# Substitutions at the interface between a minibinder and a bacterial cupin domain

The surface covered by the binder is a mostly nonpolar patch on a ChrR-like cupin domain-containing protein from Pseudomonadota. It is built from strand residues Gly70 to Leu73 and Lys142 to Phe143, together with neighbouring loops that carry Pro44, Pro68, Ala69, Ala74 and Pro146. Lys72 and Asp145 add charge of opposite sign. All structures and outcomes below were computed by a structure prediction model, and none has been tested by experiment.

Target sequence: MHSKLICAAALMSAAMLAQAAEPPVVALTPTQMKWSSQGGLALPGMEQALLIGAPDKPGPYTIRLKFPAGFKLAPHTHTDSREITILSGSWYTGYGEKTDPAALKKLPAGSFYTEPAGVPHYVEVREPTIIQVSGTGPSGRKFVDPAVEK

Starting binder sequence: MKYEDLFENEKLVLQKLKELAEKNDWEGFWKYLAESQLGYDPEMIKVIAEAFGISEEETRRKFREYFKKYMA

The predicted pose of the binder on its target:
């Protein structure tokens, strides 16, 4: 939306400078990632780099997320289906509304897994880890109420 | 569990909690703990309770309260 007025003005950045029919080609090296600790879904210790689109906007997005060792994500769902590739480190994850340490599956660098919309999942990070995530925004996140957990 | 045995994120969280406690910002303290997600780990509950002189039961109760308030 943006309306058509915005579209007429979206010529400004490399992409918005034109009413270009096609978006710019994207090719980024790891050192060109623009990491930020900011964003509506940010959590302490987590960083995000936007590659295509953004999770809080409508439409396809691809981002990278960086996590320190010791980071954890309680059981939660997303409003969109997400596909995840583990780029470095390792990612311990399971499905369900209650974290079960025995059910965590270790996904080392090179692994791929999915987080279908509405399917609860949980995560543990035990070494510095970078993942790449694709989905279709807006990407909402809703945590399971911990009062049901111990 | 000793401080030196903690992961980097756990150390970062404790340092931030210490700053908030020193400022008597207890609303911020519990909100930050909730955002960190570490209150799901019973061992971290023990570490936090000991570090700040708060019972484990109260630490767990406050974590769950603030997680529901800000995260769920």

The 72-residue starting binder was the first current lead. Its Phe7 and Asn9 covered the target's Ala69 to Phe71 region, Tyr32 and Glu35 lay against Pro44, and Gln37, Phe67 and Met71 met Phe143. Each round altered the current lead, and its substitutions were adopted only if the prediction improved.

## 1. F7S, Q37S, R64E and M71W

In the F7S, Q37S, R64E, M71W variant, the binder's hold on the target was predicted to be far weaker, so the lead stayed. In the lead, loop residue Phe7 touched the target's Ala69, Gly70 and Arg126, and Gln37 met Leu73 and Phe143 while hydrogen bonding to the Ala74 backbone. On helix 4, Arg64 hydrogen bonded to the Glu149 backbone and Met71 covered Phe143. The model found no reliable placement for the replacements. One possible factor is that R64E set an acid near the target's acidic Glu149.

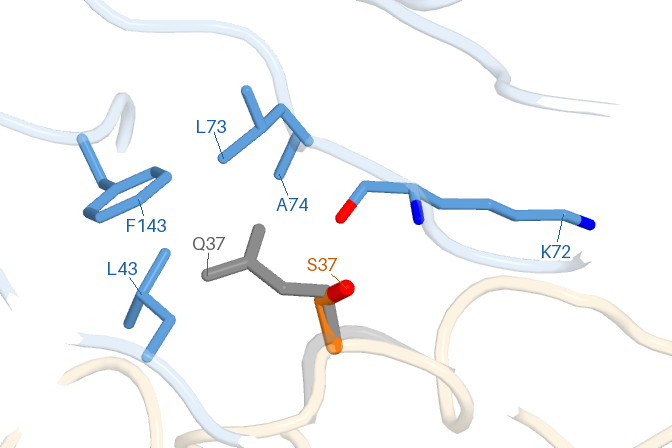
Close-up of Q37S laid onto the earlier design's pose, with the old side chain gray, the new one orange, and target residues Leu43, Lys72, Leu73, Ala74 and Phe143 blue. These views use one predicted model apiece and draw its polar contacts as dashes; the text goes by what most predictions agree on, which may be fewer bonds.

## 2. E35P, Y40L, D41S and R64E

With E35P, Y40L, D41S and R64E made, the binder was expected to bind the target far worse, and none was kept. Glu35, on helix 2, had rested on the target's Pro44. Loop residue Tyr40 had covered Ala74, Pro146 and Glu149, its neighbour Asp41 had paired with Lys72, and Arg64 had held the Glu149 backbone. No new contacts could be read with confidence. Proline tends to disrupt helices, so E35P may have disturbed helix 2.

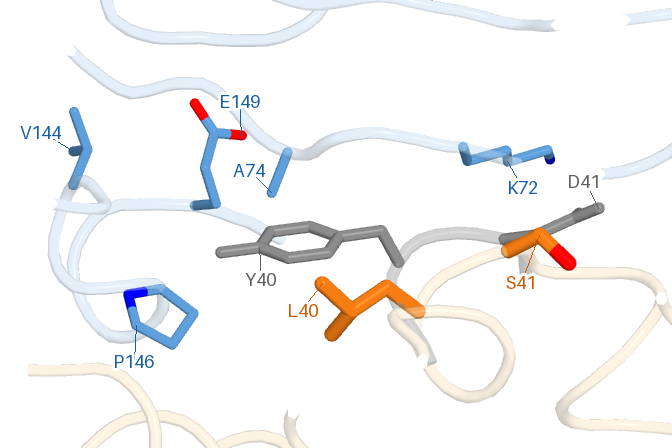
Close-up of Y40L and D41S laid onto the earlier design's pose, with target residues Lys72, Ala74, Val144, Pro146 and Glu149.

## 3. F7N and S36N

The F7N, S36N mutant was predicted to bind the target far less avidly than the current lead, which was retained. Phe7 had lain on the target's Ala69, Gly70 and Arg126, whereas Ser36, on helix 2, only brushed Pro44 and Lys72. Neither asparagine was placed dependably. F7N exchanged a nonpolar ring for a polar amide, which probably cost nonpolar contact.

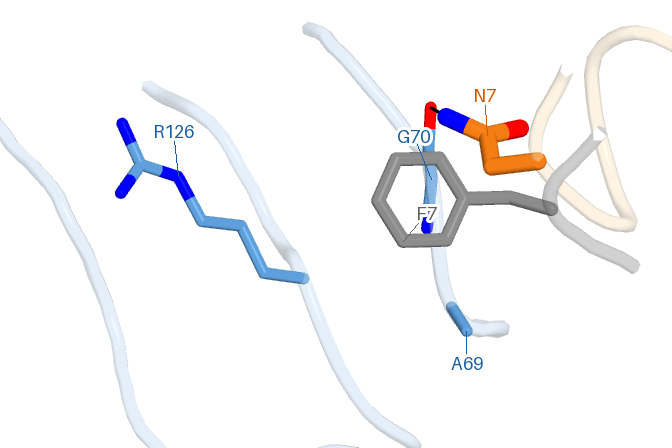
Close-up of F7N, with target residues Ala69, Gly70 and Arg126.

## 4. S36L, L38A, R64F and F67E

The binder bearing S36L, L38A, R64F and F67E was predicted to engage the target far less tightly than the current lead, which was unchanged. Ser36 and loop residue Leu38 had made only light contact, with the target's Pro44 and Lys72 and with Gly70 and Lys72. Arg64 had hydrogen bonded to the Glu149 backbone, and Phe67, on helix 4, had covered Phe143 and Pro146. The new interface was unresolved. F67E would have put a charge against that nonpolar pair, a likely penalty.

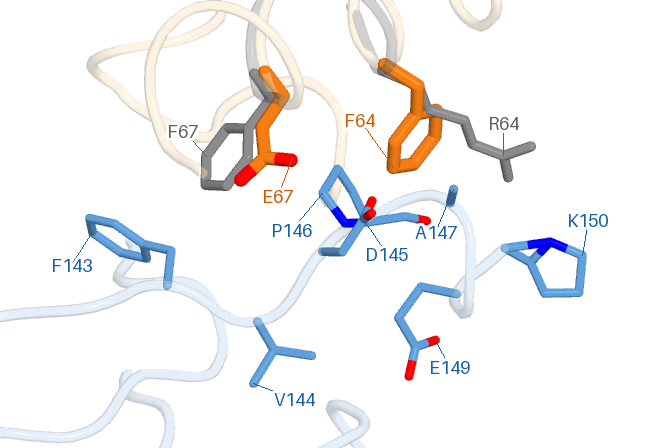
Close-up of F67E and R64F laid onto the earlier design's pose, with target residues Phe143, Val144, Asp145, Pro146, Ala147, Glu149 and Lys150.

## 5. Q37I and M71W

The predicted binding change for Q37I with M71W was a large decrease, and the lead stood. Gln37 had combined contact with the target's Leu73 and Phe143 with a side-chain hydrogen bond to the Ala74 backbone, and Met71 had covered Phe143 from helix 4. Neither new side chain settled into a trustworthy position. Isoleucine cannot form the hydrogen bond that glutamine made, which may have contributed.

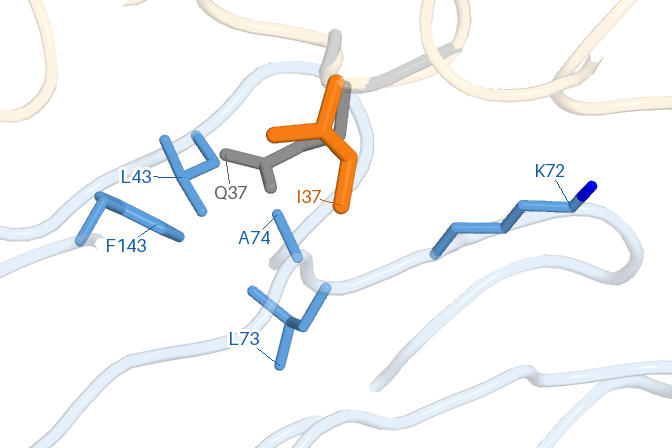
Close-up of Q37I laid onto the earlier design's pose, with target residues Leu43, Lys72, Leu73, Ala74 and Phe143.

## 6. F7V, Y32I, E35M and R64Q

For the binder in complex with the target, the F7V, Y32I, E35M, R64Q variant was predicted to be a strongly affinity-reducing change, and it was dropped. Tyr32 and Glu35 had both lain on the target's Pro44 from helix 2, Phe7 had covered Ala69, Gly70 and Arg126, and Arg64 had held the Glu149 backbone. The replacements' contacts remained uncertain. Y32I removed an aromatic ring from Pro44, a plausible part of the loss.

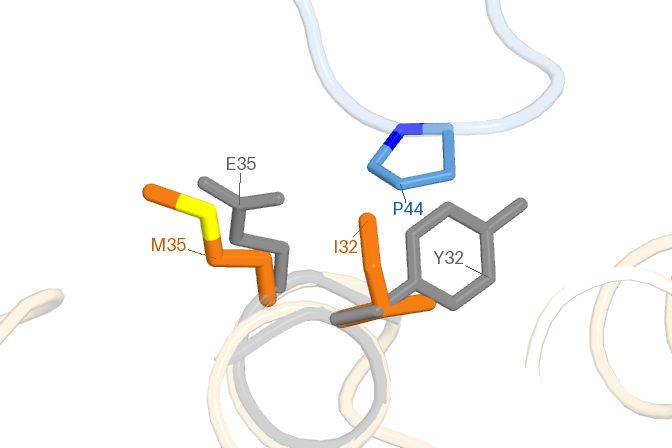
Close-up of E35M and Y32I laid onto the earlier design's pose, with target residue Pro44.

## 7. E10R and R64Q

In the E10R, R64Q variant, the binder's hold on the target was predicted to be much weaker, so neither substitution was adopted. Glu10, on helix 1, had no lasting contact with the target, so the interface does not explain any effect there. Arg64 had hydrogen bonded to the target's Glu149 backbone. Glutamine is shorter and uncharged, and may not have replaced that interaction; the model gave no dependable view of either new residue.

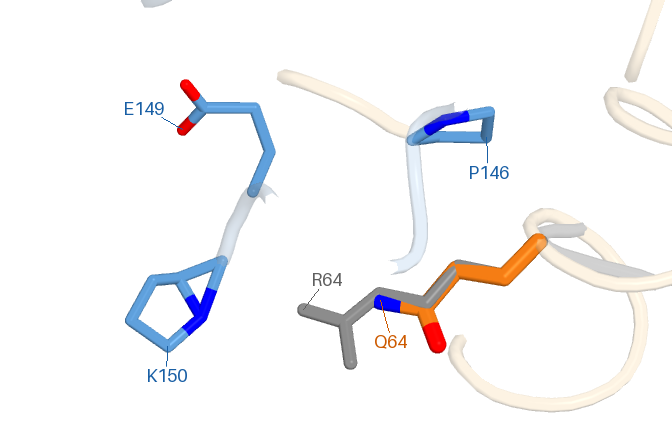
Close-up of R64Q laid onto the earlier design's pose, with target residues Pro146, Glu149 and Lys150.

## 8. N9Q, E35K, L38F and K68A

With N9Q, E35K, L38F and K68A made, the binder was expected to bind the target far worse, leaving the lead in place. Asn9, on helix 1, had touched the target's Pro68, Gly70 and Phe71 and shared a backbone-to-backbone hydrogen bond with Ala69. Glu35 had rested on Pro44, Leu38 had grazed Gly70 and Lys72, and Lys68, on helix 4, had lain lightly near Asp145. The altered contacts were indeterminate. K68A removed a positive charge near that acid, which may have hurt.

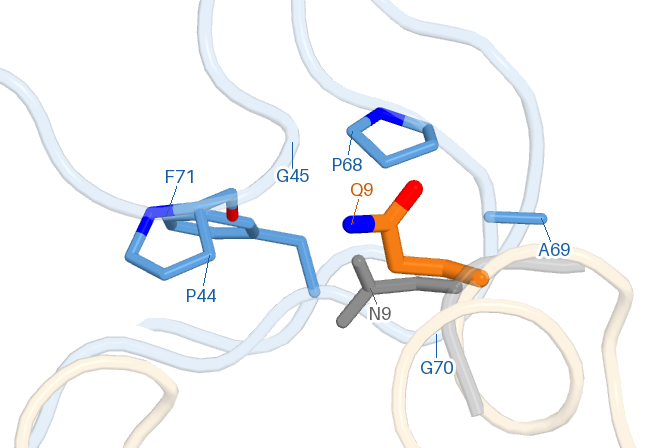
Close-up of N9Q laid onto the earlier design's pose, with target residues Pro44, Gly45, Pro68, Ala69, Gly70 and Phe71.

## 9. F7S and N9E

The F7S, N9E mutant was predicted to bind the target far less avidly than the current lead, which was kept. Phe7 had covered the target's Ala69, Gly70 and Arg126. Asn9 had met Pro68, Gly70 and Phe71, with its backbone bonded to that of Ala69. The model could not position the new pair reliably. N9E brought a charge to a largely nonpolar surface, a probable disadvantage.

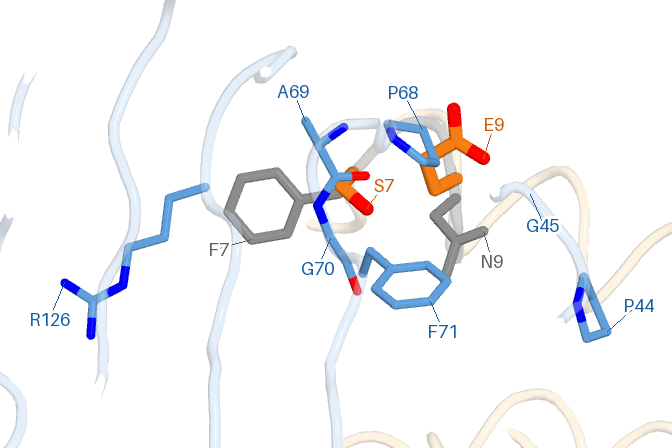
Close-up of N9E and F7S laid onto the earlier design's pose, with target residues Pro44, Gly45, Pro68, Ala69, Gly70, Phe71 and Arg126.

## 10. E8Q and D41A

The binder bearing E8Q and D41A was predicted to engage the target less tightly than the current lead, which was not replaced. Glu8, on helix 1, had only grazed the target's Ala69, while Asp41, in a loop, had formed a salt bridge with Lys72. Neither replacement had a clear predicted position. Alanine carries no charge to pair with Lys72, which may account for some of the loss.

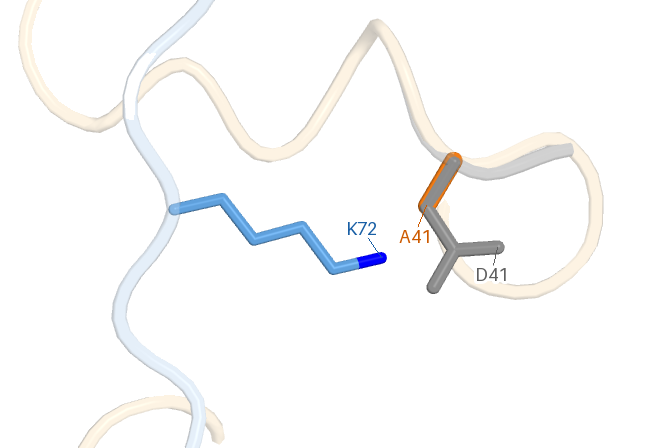
Close-up of D41A laid onto the earlier design's pose, with target residue Lys72.

## 11. E35H, Y40R, D41A and R64G

The predicted binding change for E35H, Y40R, D41A and R64G was a large decrease, and the lead remained. Glu35 had lain on the target's Pro44, Tyr40 on Ala74, Pro146 and Glu149. Asp41 had paired with Lys72, and Arg64 had hydrogen bonded to the Glu149 backbone. The substituted interface could not be read. Glycine has no side chain with which to replace arginine's hydrogen bond, one likely cost among four changes.

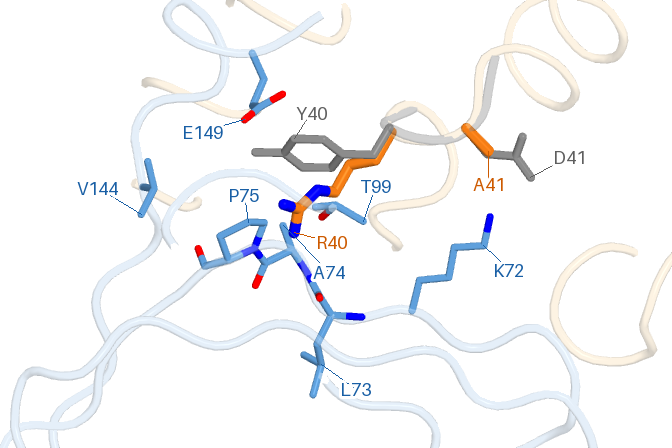
Close-up of Y40R and D41A laid onto the earlier design's pose, with target residues Lys72, Leu73, Ala74, Pro75, Thr99, Val144 and Glu149.

## 12. F7Y, Y32Q, L38Q and D41G

For the binder in complex with the target, the F7Y, Y32Q, L38Q, D41G variant was predicted to be a strongly affinity-reducing change, and it was set aside. Phe7 had covered the target's Ala69, Gly70 and Arg126, Tyr32 had covered Pro44, Leu38 had skimmed Gly70 and Lys72, and Asp41 had paired with Lys72. None of the new contacts was certain. Y32Q replaced an aromatic ring on Pro44 with a polar amide, a plausible contributor.

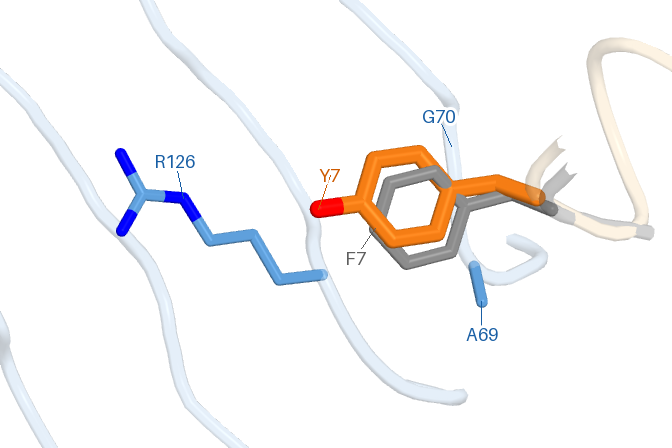
Close-up of F7Y laid onto the earlier design's pose, with target residues Ala69, Gly70 and Arg126.

## 13. E35M and L38E

In the E35M, L38E variant, the binder's hold on the target was predicted to be far weaker, and the lead was unaltered. Glu35 had rested on the target's Pro44, and Leu38 had lightly touched Gly70 and Lys72. The model offered no firm placement for either replacement. The earlier contacts do not explain so large a loss: methionine suits a proline surface, and glutamate might even attract Lys72.

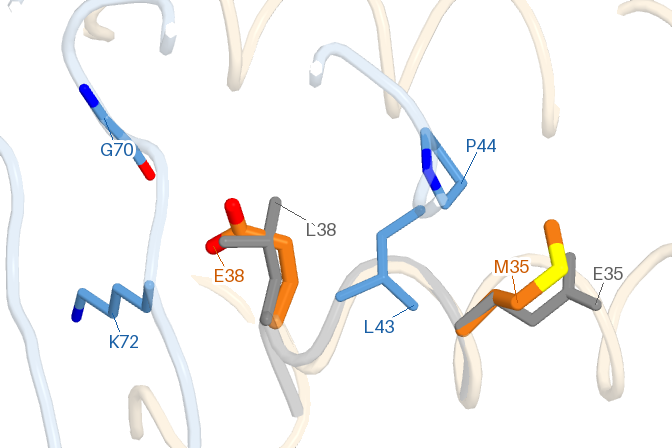
Close-up of E35M and L38E laid onto the earlier design's pose, with target residues Leu43, Pro44, Gly70 and Lys72.

## 14. F7S and N9F

With F7S and N9F made, the binder was expected to bind the target far better, and both became part of the current lead. Ser7 kept only slight contact with the target's Ala69 and Gly70. Phe9 retained Asn9's contacts with Pro68, Gly70 and Phe71 and its backbone hydrogen bond with Ala69, and added Pro44 and Gly45. Elsewhere, Glu8 gained contact with Pro68 and a side-chain hydrogen bond to the Ala69 backbone, and Leu12 reached Gly45, while Asp41 lost its salt bridge with Lys72. The nonpolar ring at position 9 probably suited this surface better than the amide.

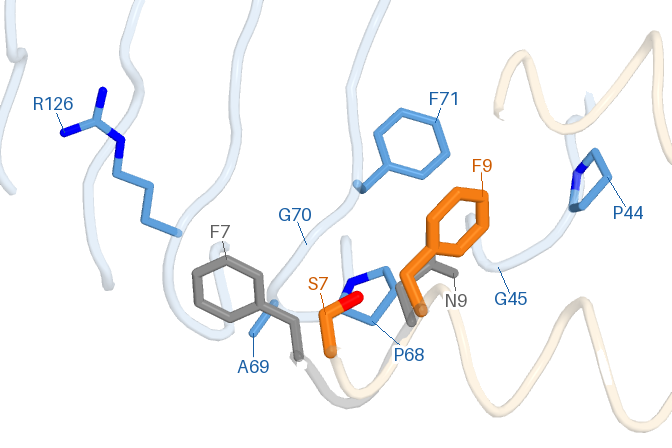
Close-up of N9F and F7S, with target residues Pro44, Gly45, Pro68, Ala69, Gly70, Phe71 and Arg126.

## 15. E8R and S36I

The E8R, S36I mutant was predicted to bind the target far less avidly than the current lead, which continued unchanged. Glu8 had touched the target's Pro68 and hydrogen bonded through its side chain to the Ala69 backbone; Ser36 had lain on Pro44. Both new positions were left unresolved. E8R reversed the charge of a side chain engaged in a hydrogen bond, which may have broken that interaction.

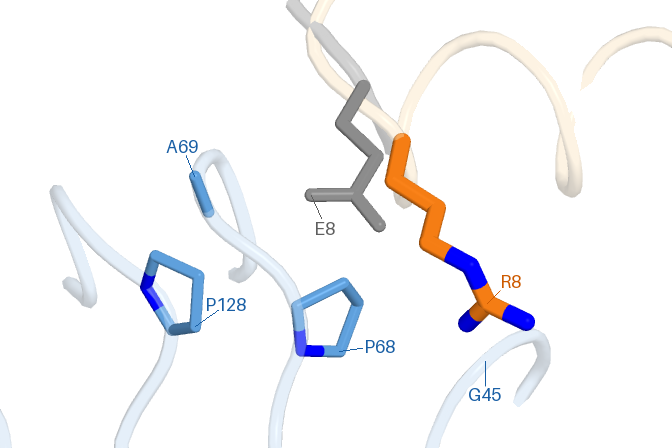
Close-up of E8R, with target residues Gly45, Pro68, Ala69 and Pro128.

## 16. L12N and Y40V

The binder bearing L12N and Y40V was predicted to engage the target about as tightly as the current lead, and was not carried forward. Asn12 lost Leu12's contact with the target's Gly45. Val40 kept Pro146 but gave up Ala74. Met71 gained Leu43, while Glu8 lost its contacts with Pro68 and Ala69, and Phe9 its backbone hydrogen bond with Ala69. Valine's nonpolar character may have helped preserve the Pro146 contact, but the contacts do not show why the losses had so little net effect.

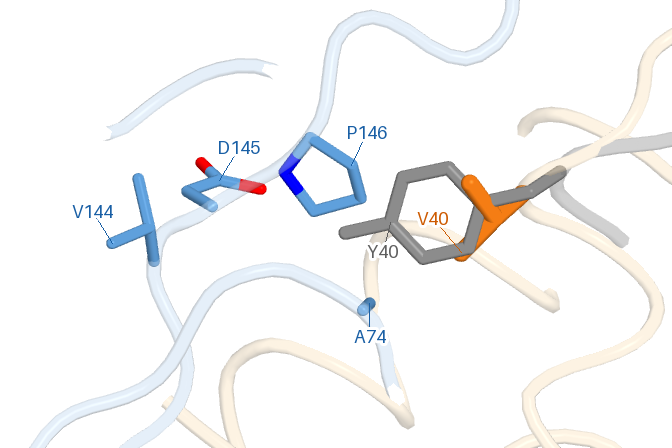
Close-up of Y40V, with target residues Ala74, Val144, Asp145 and Pro146.

## 17. E35M, Y40I, A49S and A72L

The predicted binding change for E35M, Y40I, A49S and A72L was an increase, and all four entered the current lead. Met35 still covered the target's Pro44. Ile40 held Pro146 but lost Ala74, and residue 49, on helix 3, had no steady contact before or after. Leu72, in the loop after helix 4, kept Ala72's contact with Asp145 and added Phe143. Its larger nonpolar side chain may have helped, though the four effects were not separated.

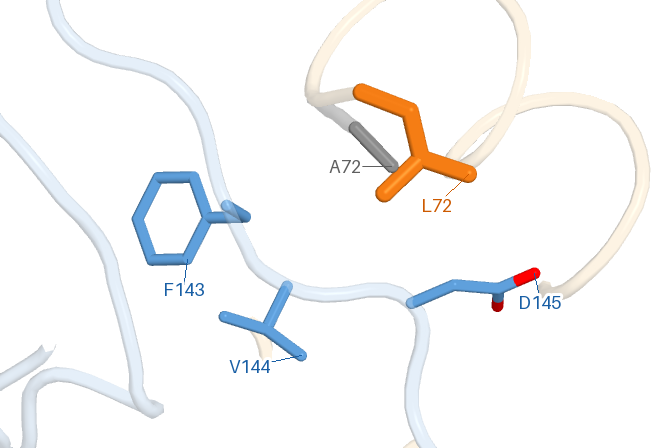
Close-up of A72L, with target residues Phe143, Val144 and Asp145.

## 18. L12M, Q37M, F67W and L72M

For the binder in complex with the target, the L12M, Q37M, F67W, L72M variant was predicted to be an affinity-reducing change, and the lead was retained. Met12 made less of the target's Gly45 than Leu12 had. Met37 stayed against Leu73 and Phe143 and touched Ala74, but lost Gln37's hydrogen bonds to the Lys72 and Ala74 backbones. Trp67 kept Phe143 and Pro146, adding Ala74 and a hydrogen bond to the Val144 backbone. Met72 lost Phe143, and Phe9 lost its backbone bond with Ala69. Methionine's inability to replace glutamine's hydrogen bonds is one likely cost.

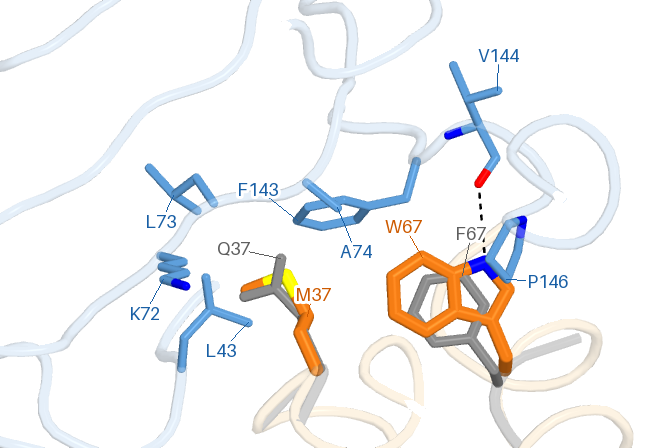
Close-up of Q37M and F67W, with target residues Leu43, Lys72, Leu73, Ala74, Phe143, Val144 and Pro146.

## 19. F9W, L12Y, I40V and L72E

In the F9W, L12Y, I40V, L72E variant, the binder's hold on the target was predicted to be weaker, so the lead was not changed. Trp9 kept the target's Pro68, Gly70 and Phe71 and hydrogen bonded to the Pro44 backbone, but lost Phe9's contact with Gly45 and its backbone bond with Ala69. Tyr12 still met Gly45, and Val40 still met Pro146. Glu72 stayed by Asp145 but lost Phe143. Repulsion between those two acids probably contributed.

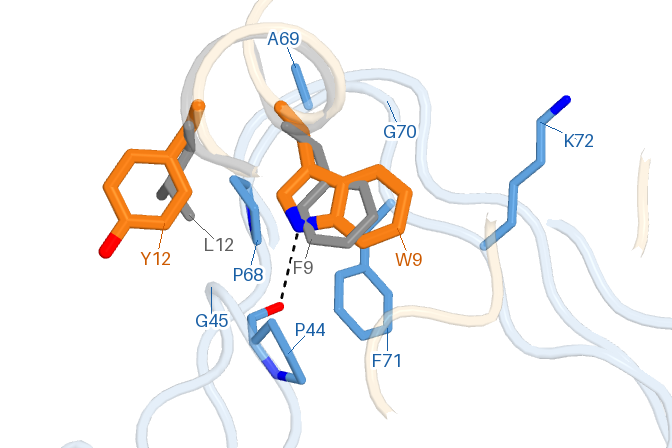
Close-up of F9W and L12Y, with target residues Pro44, Gly45, Pro68, Ala69, Gly70, Phe71 and Lys72.

## The best design

The lead formed by F7S and N9F, followed by E35M, Y40I, A49S and A72L, remained the best overall, with predicted binding far stronger than that of the starting binder.

Final binder sequence: MKYEDLSEFEKLVLQKLKELAEKNDWEGFWKYLAMSQLGIDPEMIKVISEAFGISEEETRRKFREYFKKYML

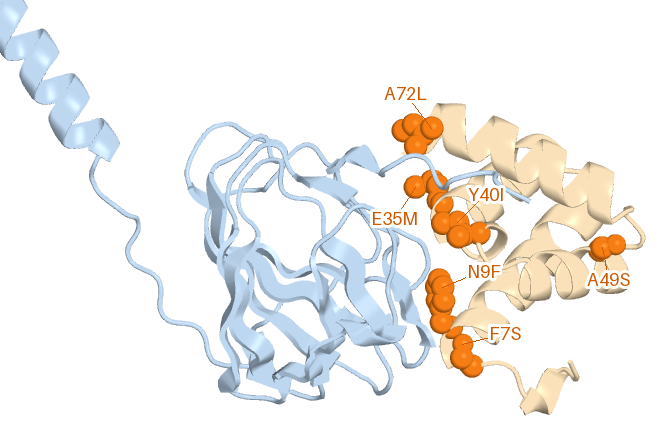
The whole final complex, with the target pale blue, the binder pale orange, and the side chains that differ from the start shown as orange spheres.

## What this target wants from a binder

The predictions favor a nonpolar aromatic at binder position 9, facing the target's Pro44, Gly45, Pro68, Gly70 and Phe71. With F7S present both times, phenylalanine there was predicted to be far better than the starting asparagine, and glutamate far worse. Tryptophan appeared only in a weaker combination, so its own effect is unknown. Serine at position 7 was acceptable alongside Phe9.

Around that anchor, the predictions favor keeping Glu8 for the Ala69 backbone, Tyr32 on Pro44, and Gln37 for both its nonpolar contacts and its hydrogen bonds to the Lys72 and Ala74 backbones. Phe67, Met71 and Leu72 together cover Phe143, and modest nonpolar side chains at position 40 keep Pro146. Met35 fits Pro44 in the final design, but it also appeared in failed combinations.

The substitutions to avoid are a charge at position 9 or 67, an acid at position 72 beside Asp145, and the loss of Gln37's hydrogen bonding. Most of these cautions come from grouped substitutions, so they are leads rather than isolated effects. The Asp41 salt bridge with Lys72 seems dispensable, since the predicted gain with Phe9 came despite its loss.